A phenylalanine on a helix of the target, a HicA-family addiction module toxin from the Terrabacteria group, lay beneath the second helix of a 94-residue minibinder. Around it, the site extended across strands and loops bearing aromatic, polar and charged side chains. All structures were computed, and every effect on binding was a prediction drawn from the modelled interface, not a measurement.

Target sequence: MPRKYPPLTPDEVVRILRARGFDYDHSRGSHEYYKGTIKGIPRTVTVDVHYGEFDAKMIRFLLDQSGLTREEFYGSTKRTAKKINLRAERYPIPLDEKQG

Starting binder: GLEAERRRVIAEARALAAEAARTEKRSELSYGDKTMLDAYHNYFLFFADELKNKVTEPAAQRALMPAIRRQFRVFGELLADIEERKRRREASGQ

Predicted structure:
Amino acid sequence: MPRKYPPLTPDEVVRILRARGFDYDHSRGSHEYYKGTIKGIPRTVTVDVHYGEFDAKMIRFLLDQSGLTREEFYGSTKRTAKKINLRAERYPIPLDEKQG
Amino acid sequence: GLEAERRRVIAEARALAAEAARTEKRSELSYGDKTMLDAYHNYFLFFADELKNKVTEPAAQRALMPAIRRQFRVFGELLADIEERKRRREASGQ
Repeated sequence: MPRKYPPLTPDEVVRILRARGFDYDHSRGSHEYYKGTIKGIPRTVTVDVHYGEFDAKMIRFLLDQSGLTREEFYGSTKRTAKKINLRAERYPIPLDEKQG
Repeated sequence: GLEAERRRVIAEARALAAEAARTEKRSELSYGDKTMLDAYHNYFLFFADELKNKVTEPAAQRALMPAIRRQFRVFGELLADIEERKRRREASGQ
């Protein structure tokens, strides 16, 4: 069984964000800032590229920043969807219509 | 109104950013706790600046503030968890 929040690297997170329409905005030290719009709301996600992997707590933080659910976040690329045993015909998977 | 709430959220974010930075300097924190405190420090500073200087549309401000306030609550839970884990370690180590 997969972990609920399998670890992700900064590169995997950036690929998720790019797949969801976020663009690099700027950096401060090792922190990179990505801006996008998710479910009609402007979002900014901070990615500290110093870390080798993000654990469950950091991934939950990234979900809150991005406005994506777990399935939407991991389901943004085929590679990361596999980590949660999510199989879809297309990536990124459709966003949930409900605001939240 | 909206302006009063906005000013309050900015002030709280700045206060919690400072608390995160000070808490991160405490001894006996796990690597994971230091990582999350660093993340909250940067998040709260960035978001205070965004809400003060960059997000000017009232609808966008209204949409952002509940997300920020949720993170205030989660940050409070992190601090409480850190204290509880410290207390339990000290009790079980004696």

Each mutant was made from the running best, initially the starting binder, and compared with it.

The substitution p.Met36His replaced a helix 2 methionine that rested against target Lys57, Met58 and Phe61. The mutant was predicted to associate less readily than the running best. It could not be placed reliably, perhaps because a polar ring fitted this largely apolar patch less well than a flexible chain.

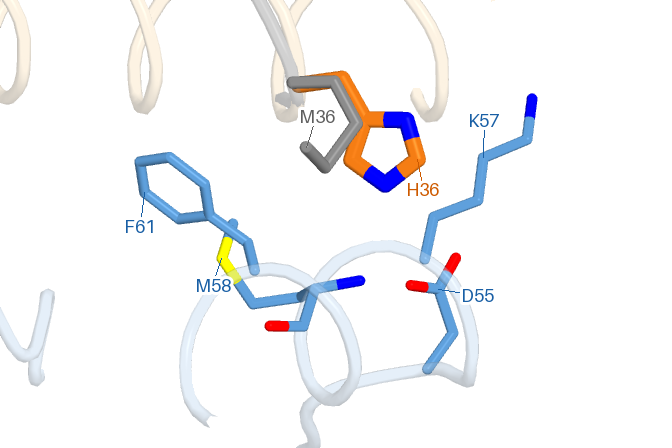
The p.Met36His mutant on the earlier pose, with the old side chain gray, the new one orange, and target Asp55, Lys57, Met58 and Phe61 blue. Only one of the repeated predictions is pictured each time, with dashes for its possible hydrogen bonds; the description keeps to bonds found in a majority of the models.

In helix 3, p.Ala60Leu enlarged a residue with no consistent target contact. Predicted affinity stayed about level with the running best. Leucine only grazed target Gly40 and Pro42, apparently burying too little surface to matter.

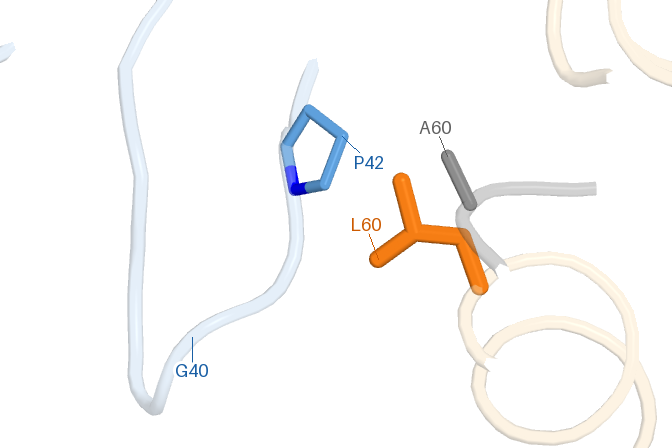
The p.Ala60Leu site with target Gly40 and Pro42.

On the same helix, p.Arg70Tyr removed an arginine that lightly touched target Asp64. The computed result was a loss of binding. No dependable pose emerged, although a positive charge near that carboxylate may have been useful.

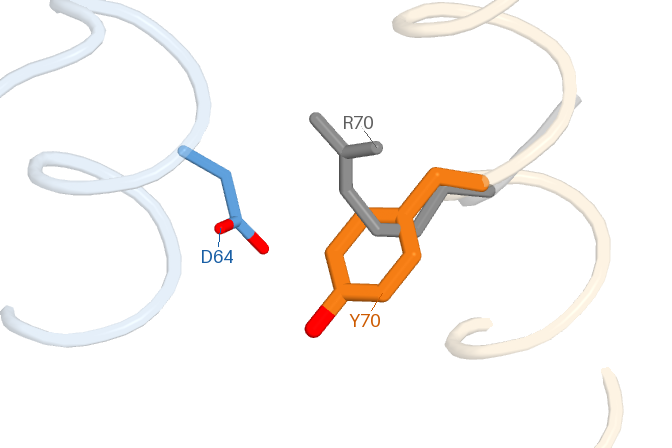
The p.Arg70Tyr mutant on the earlier pose, with target Asp64.

Binder Asn42, which brushed target His31 and Tyr33, was exchanged in p.Asn42Ile. With this substitution, binding was expected to go down. The placement was uncertain; a β-branched side chain may have sat awkwardly against the target's strands.

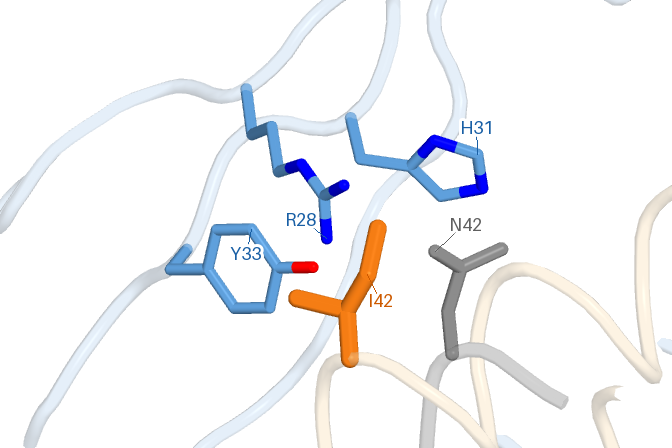
The p.Asn42Ile site with target Arg28, His31 and Tyr33.

The substitution p.Arg85Glu reversed a helix 3 charge that lay close to the likewise positive target Lys57. Introduced into the binder, it compromised predicted affinity. The model settled on no clear pose, and the contacts did not explain the loss, since the reversal should have relieved repulsion.

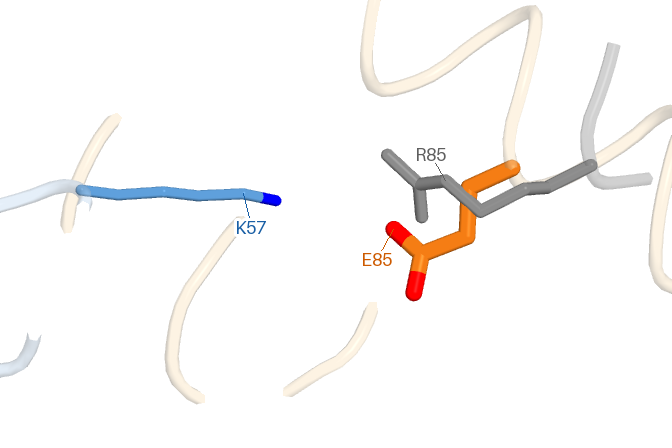
The p.Arg85Glu site with target Lys57.

In p.Tyr40Val, a helix 2 ring lying against target Phe61 gave way to a short, branched side chain. Modelled affinity stood below that of the running best. The arrangement was unresolved, but valine probably lacked the reach to replace the aromatic contact.

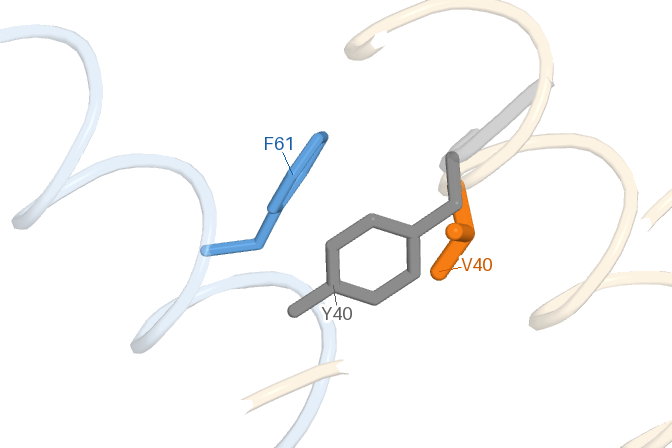
The p.Tyr40Val mutant on the earlier pose, with target Phe61.

Binder Thr35, which leaned on Tyr51 in a target loop, was lengthened in p.Thr35Arg. The mutant was predicted to associate about as readily as the running best. Arginine kept that contact and hydrogen-bonded to the backbone of target Glu53, a benefit possibly offset by the cost of ordering a long side chain.

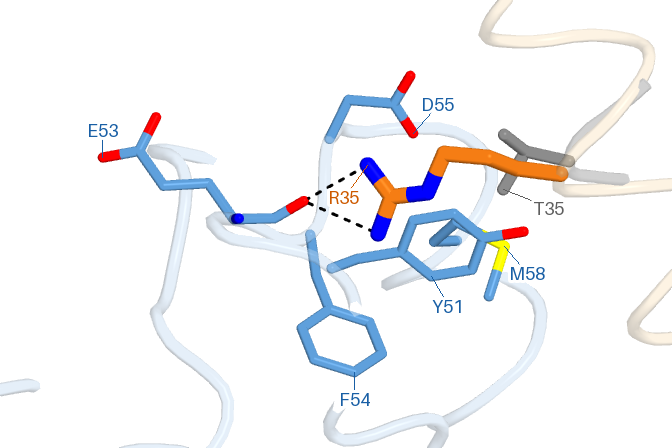
The p.Thr35Arg site with target Tyr51, Glu53, Phe54, Asp55 and Met58.

The substitution p.Phe46Gln removed a helix 2 ring nestled among target His26, Tyr33, Lys35 and Thr44. Predicted affinity sank below the running best. New contacts could not be assigned, but an amide presumably covered this strand surface less well than a broad apolar ring.

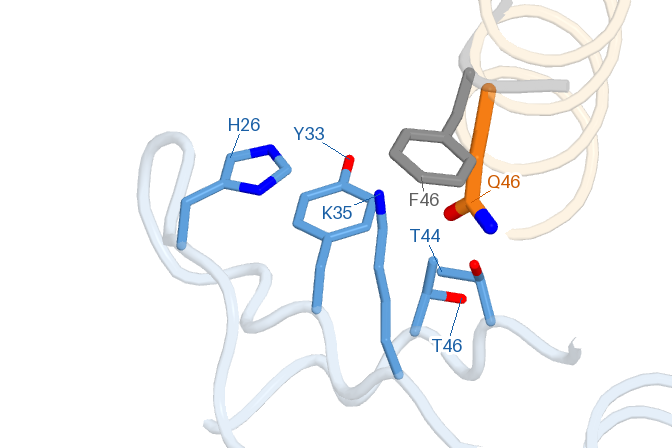
The p.Phe46Gln mutant on the earlier pose, with target His26, Tyr33, Lys35, Thr44 and Thr46.

With p.Thr35Ile, the threonine against target Tyr51 lost its hydroxyl but kept its branching. The prediction was essentially no change in binding. Isoleucine preserved the contact, suggesting that the hydroxyl was dispensable in this pose.

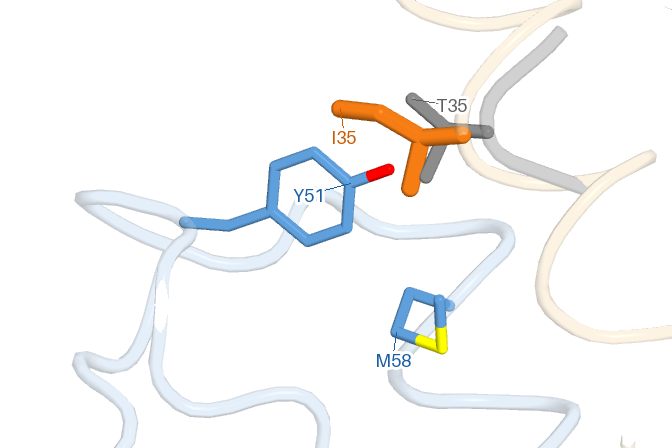
The p.Thr35Ile site with target Tyr51 and Met58.

The substitution p.Met36Asp put an acid in place of the methionine touching target Lys57, Met58 and Phe61. Once it was applied, computed binding went down. No trustworthy pose remained. As with histidine, lost hydrophobic packing was the likely cause, apparently outweighing any attraction to the lysine.

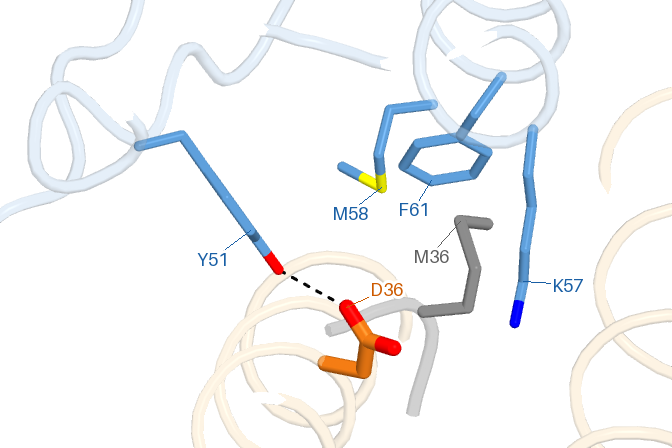
The p.Met36Asp site with target Tyr51, Lys57, Met58 and Phe61.

In p.Ala39Trp, an indole replaced the helix 2 methyl group that met target Phe61. The substitution impaired predicted affinity. The binder could not be positioned with confidence, plausibly because the helix ran too close to the target to admit such bulk.

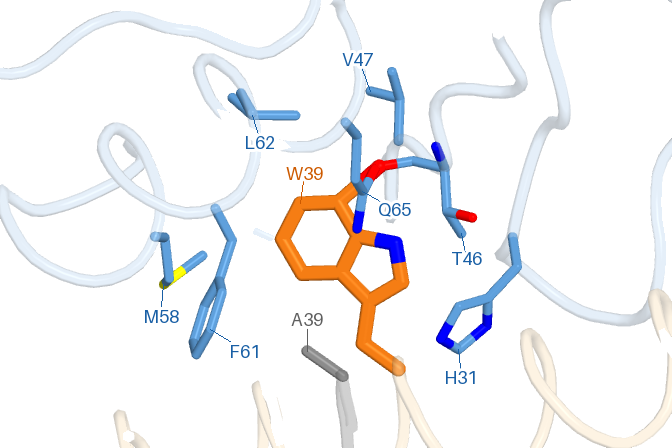
The p.Ala39Trp site with target His31, Thr46, Val47, Met58, Phe61, Leu62 and Gln65.

Further along helix 2, p.Glu50Gln neutralized a glutamate that formed a salt bridge with target Lys35. Predicted affinity stood far above that of the running best, and the substitution was carried forward. The pose shifted, bringing the glutamine against target Pro42. Binder Tyr31 and Thr35 both gained hydrogen bonds to target Asp48, against which Tyr31 also packed, while Thr35 left target Tyr51. The benefit probably came from this wider reseating, which the salt bridge may have opposed.

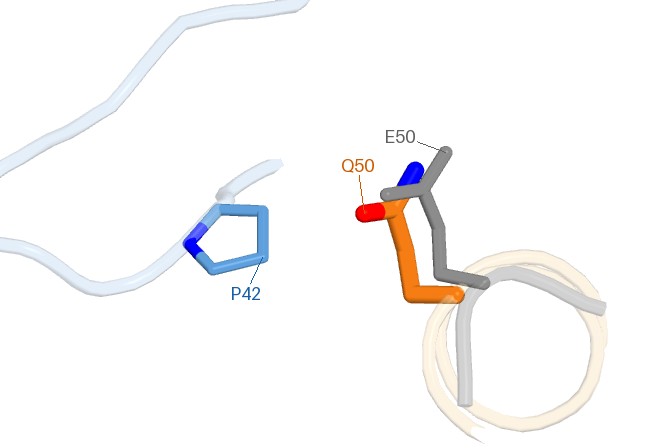
The p.Glu50Gln site with target Pro42, the old binder overlaid on the new pose.

In this background, p.Asn42Arg altered an asparagine that now rested on target Tyr33. The mutant was predicted to associate far less readily than the running best. Its geometry was uncertain, but a long cation may have been unwelcome near target Arg28.

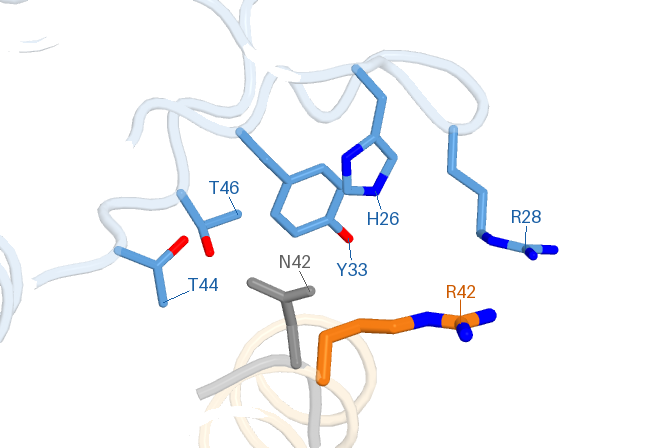
The p.Asn42Arg site with target His26, Arg28, Tyr33, Thr44 and Thr46.

The substitution p.Tyr31Ala truncated the helix 2 tyrosine that hydrogen-bonded to target Asp48 and lay against that residue, His50 and Tyr51. Modelled affinity fell below the running best. Alanine scarcely reached target Tyr51. A new hydrogen bond from the binder's Gly32 backbone to that tyrosine, and contact between binder Thr35 and target Met58, apparently did not repay the lost ring and hydroxyl.

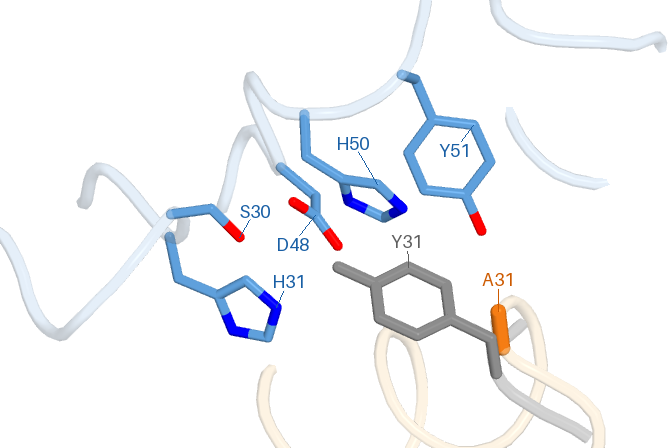
The p.Tyr31Ala site with target Ser30, His31, Asp48, His50 and Tyr51.

With p.Ala39Gly, the binder lost a methyl group that now pressed on target Thr46 and Phe61. The computed result was a gain in binding, and this mutant became the running best. Glycine only skimmed those residues, but binder Thr35 gained contact with target Met58, and binder Ala67 with target Ile41. Together with the tryptophan result, this suggested that less bulk let the helices settle closer, despite glycine's low helix propensity.

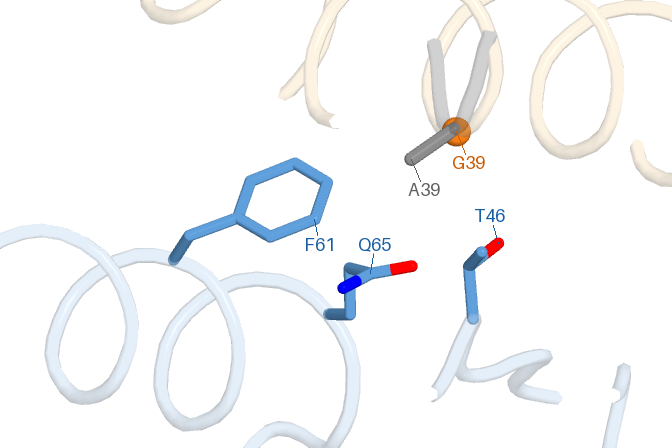
The p.Ala39Gly site with target Thr46, Phe61 and Gln65.

The substitution p.Phe46Glu replaced the ring that by now covered target Lys35, Pro42, Arg43 and Thr44. With it applied, binding was expected to drop sharply. No reliable pose was obtained. As the glutamine mutant had suggested, this patch seemed to need apolar cover, despite its basic residues.

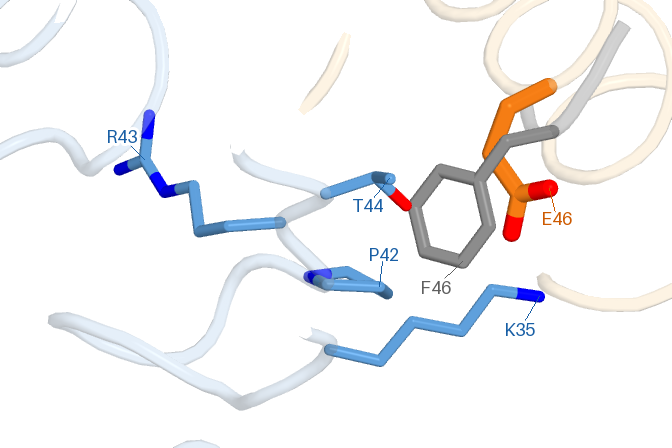
The p.Phe46Glu site with target Lys35, Pro42, Arg43 and Thr44.

In p.Thr35Lys, lysine replaced a threonine now set among target His31, Asp48 and Met58 and hydrogen-bonded to the aspartate. Introduced here, it severely compromised predicted affinity. The pose was undefined. Arginine had been tolerated before the shift, so the position had probably become too enclosed for a long side chain.

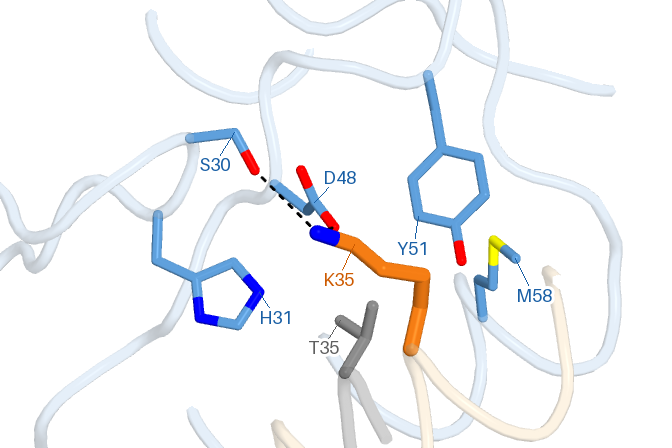
The p.Thr35Lys site with target Ser30, His31, Asp48, Tyr51 and Met58.

The substitution p.Asn42Phe exchanged an amide that touched target Tyr33 and hydrogen-bonded to target Thr44. Modelled affinity stood roughly level with that of the running best, which was retained. The ring met target His26, Tyr33, Lys35 and Thr44, and binder Arg70 no longer lay near target Arg43. Flat aromatic packing, unavailable to isoleucine and free of arginine's charge, may have balanced the lost hydrogen bond.

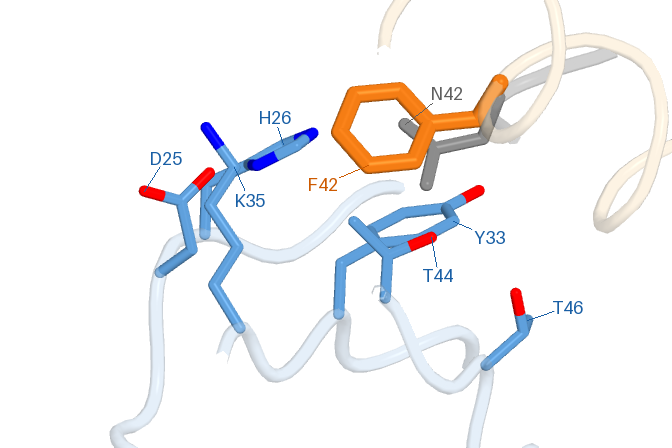
The p.Asn42Phe site with target Asp25, His26, Tyr33, Lys35, Thr44 and Thr46.

The adjacent substitution p.Tyr43Glu replaced a tyrosine that lay along target Arg43, Thr44 and Gln65 and hydrogen-bonded to the Gln65 backbone. The mutant was predicted to associate more readily than the running best and took its place. Glutamate kept contact with target Thr44 and Gln65, and both it and the binder's Gly39 backbone hydrogen-bonded to Gln65. Binder Arg70 was also no longer close to target Arg43, so better polar pairing and reduced repulsion may both have contributed.

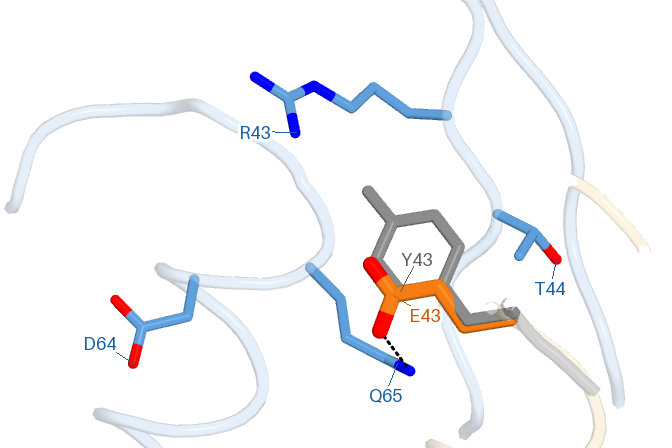
The p.Tyr43Glu site with target Arg43, Thr44, Asp64 and Gln65.

The best design overall was p.Ala39Gly/p.Tyr43Glu/p.Glu50Gln, which had a confidently modelled interface and ranked far above the starting binder in predicted binding.

Final binder: GLEAERRRVIAEARALAAEAARTEKRSELSYGDKTMLDGYHNEFLFFADQLKNKVTEPAAQRALMPAIRRQFRVFGELLADIEERKRRREASGQ

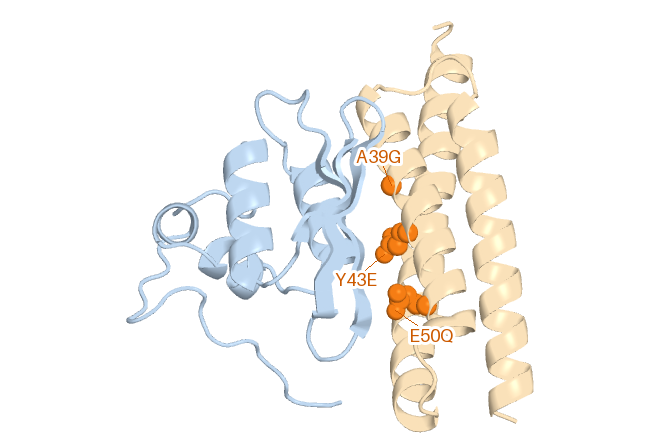
The final complex, with the target pale blue, the binder pale orange, and p.Ala39Gly/p.Tyr43Glu/p.Glu50Gln marked by orange spheres.

Taken together, the predictions favored an interface carried by binder helix 2. Its apolar anchors were Met36 and Tyr40 against target Phe61, and Phe46 across the target's strands. Its polar anchors were Tyr31 and Thr35, bonded to target Asp48, and Glu43, bonded to target Gln65. Binder Asp38 paired with target Arg28, and binder Asp33 and Asp81 with target Lys57, although these positions were never varied. The models also preferred glycine at binder position 39, neutral glutamine over glutamate at 50, asparagine or phenylalanine at 42, and retention of the helix 3 arginines at 70 and 85. They disfavored polar replacements at 36 and 46, small side chains at 31 and 40, bulk at 39, isoleucine or arginine at 42 and, in the shifted pose, lysine at 35.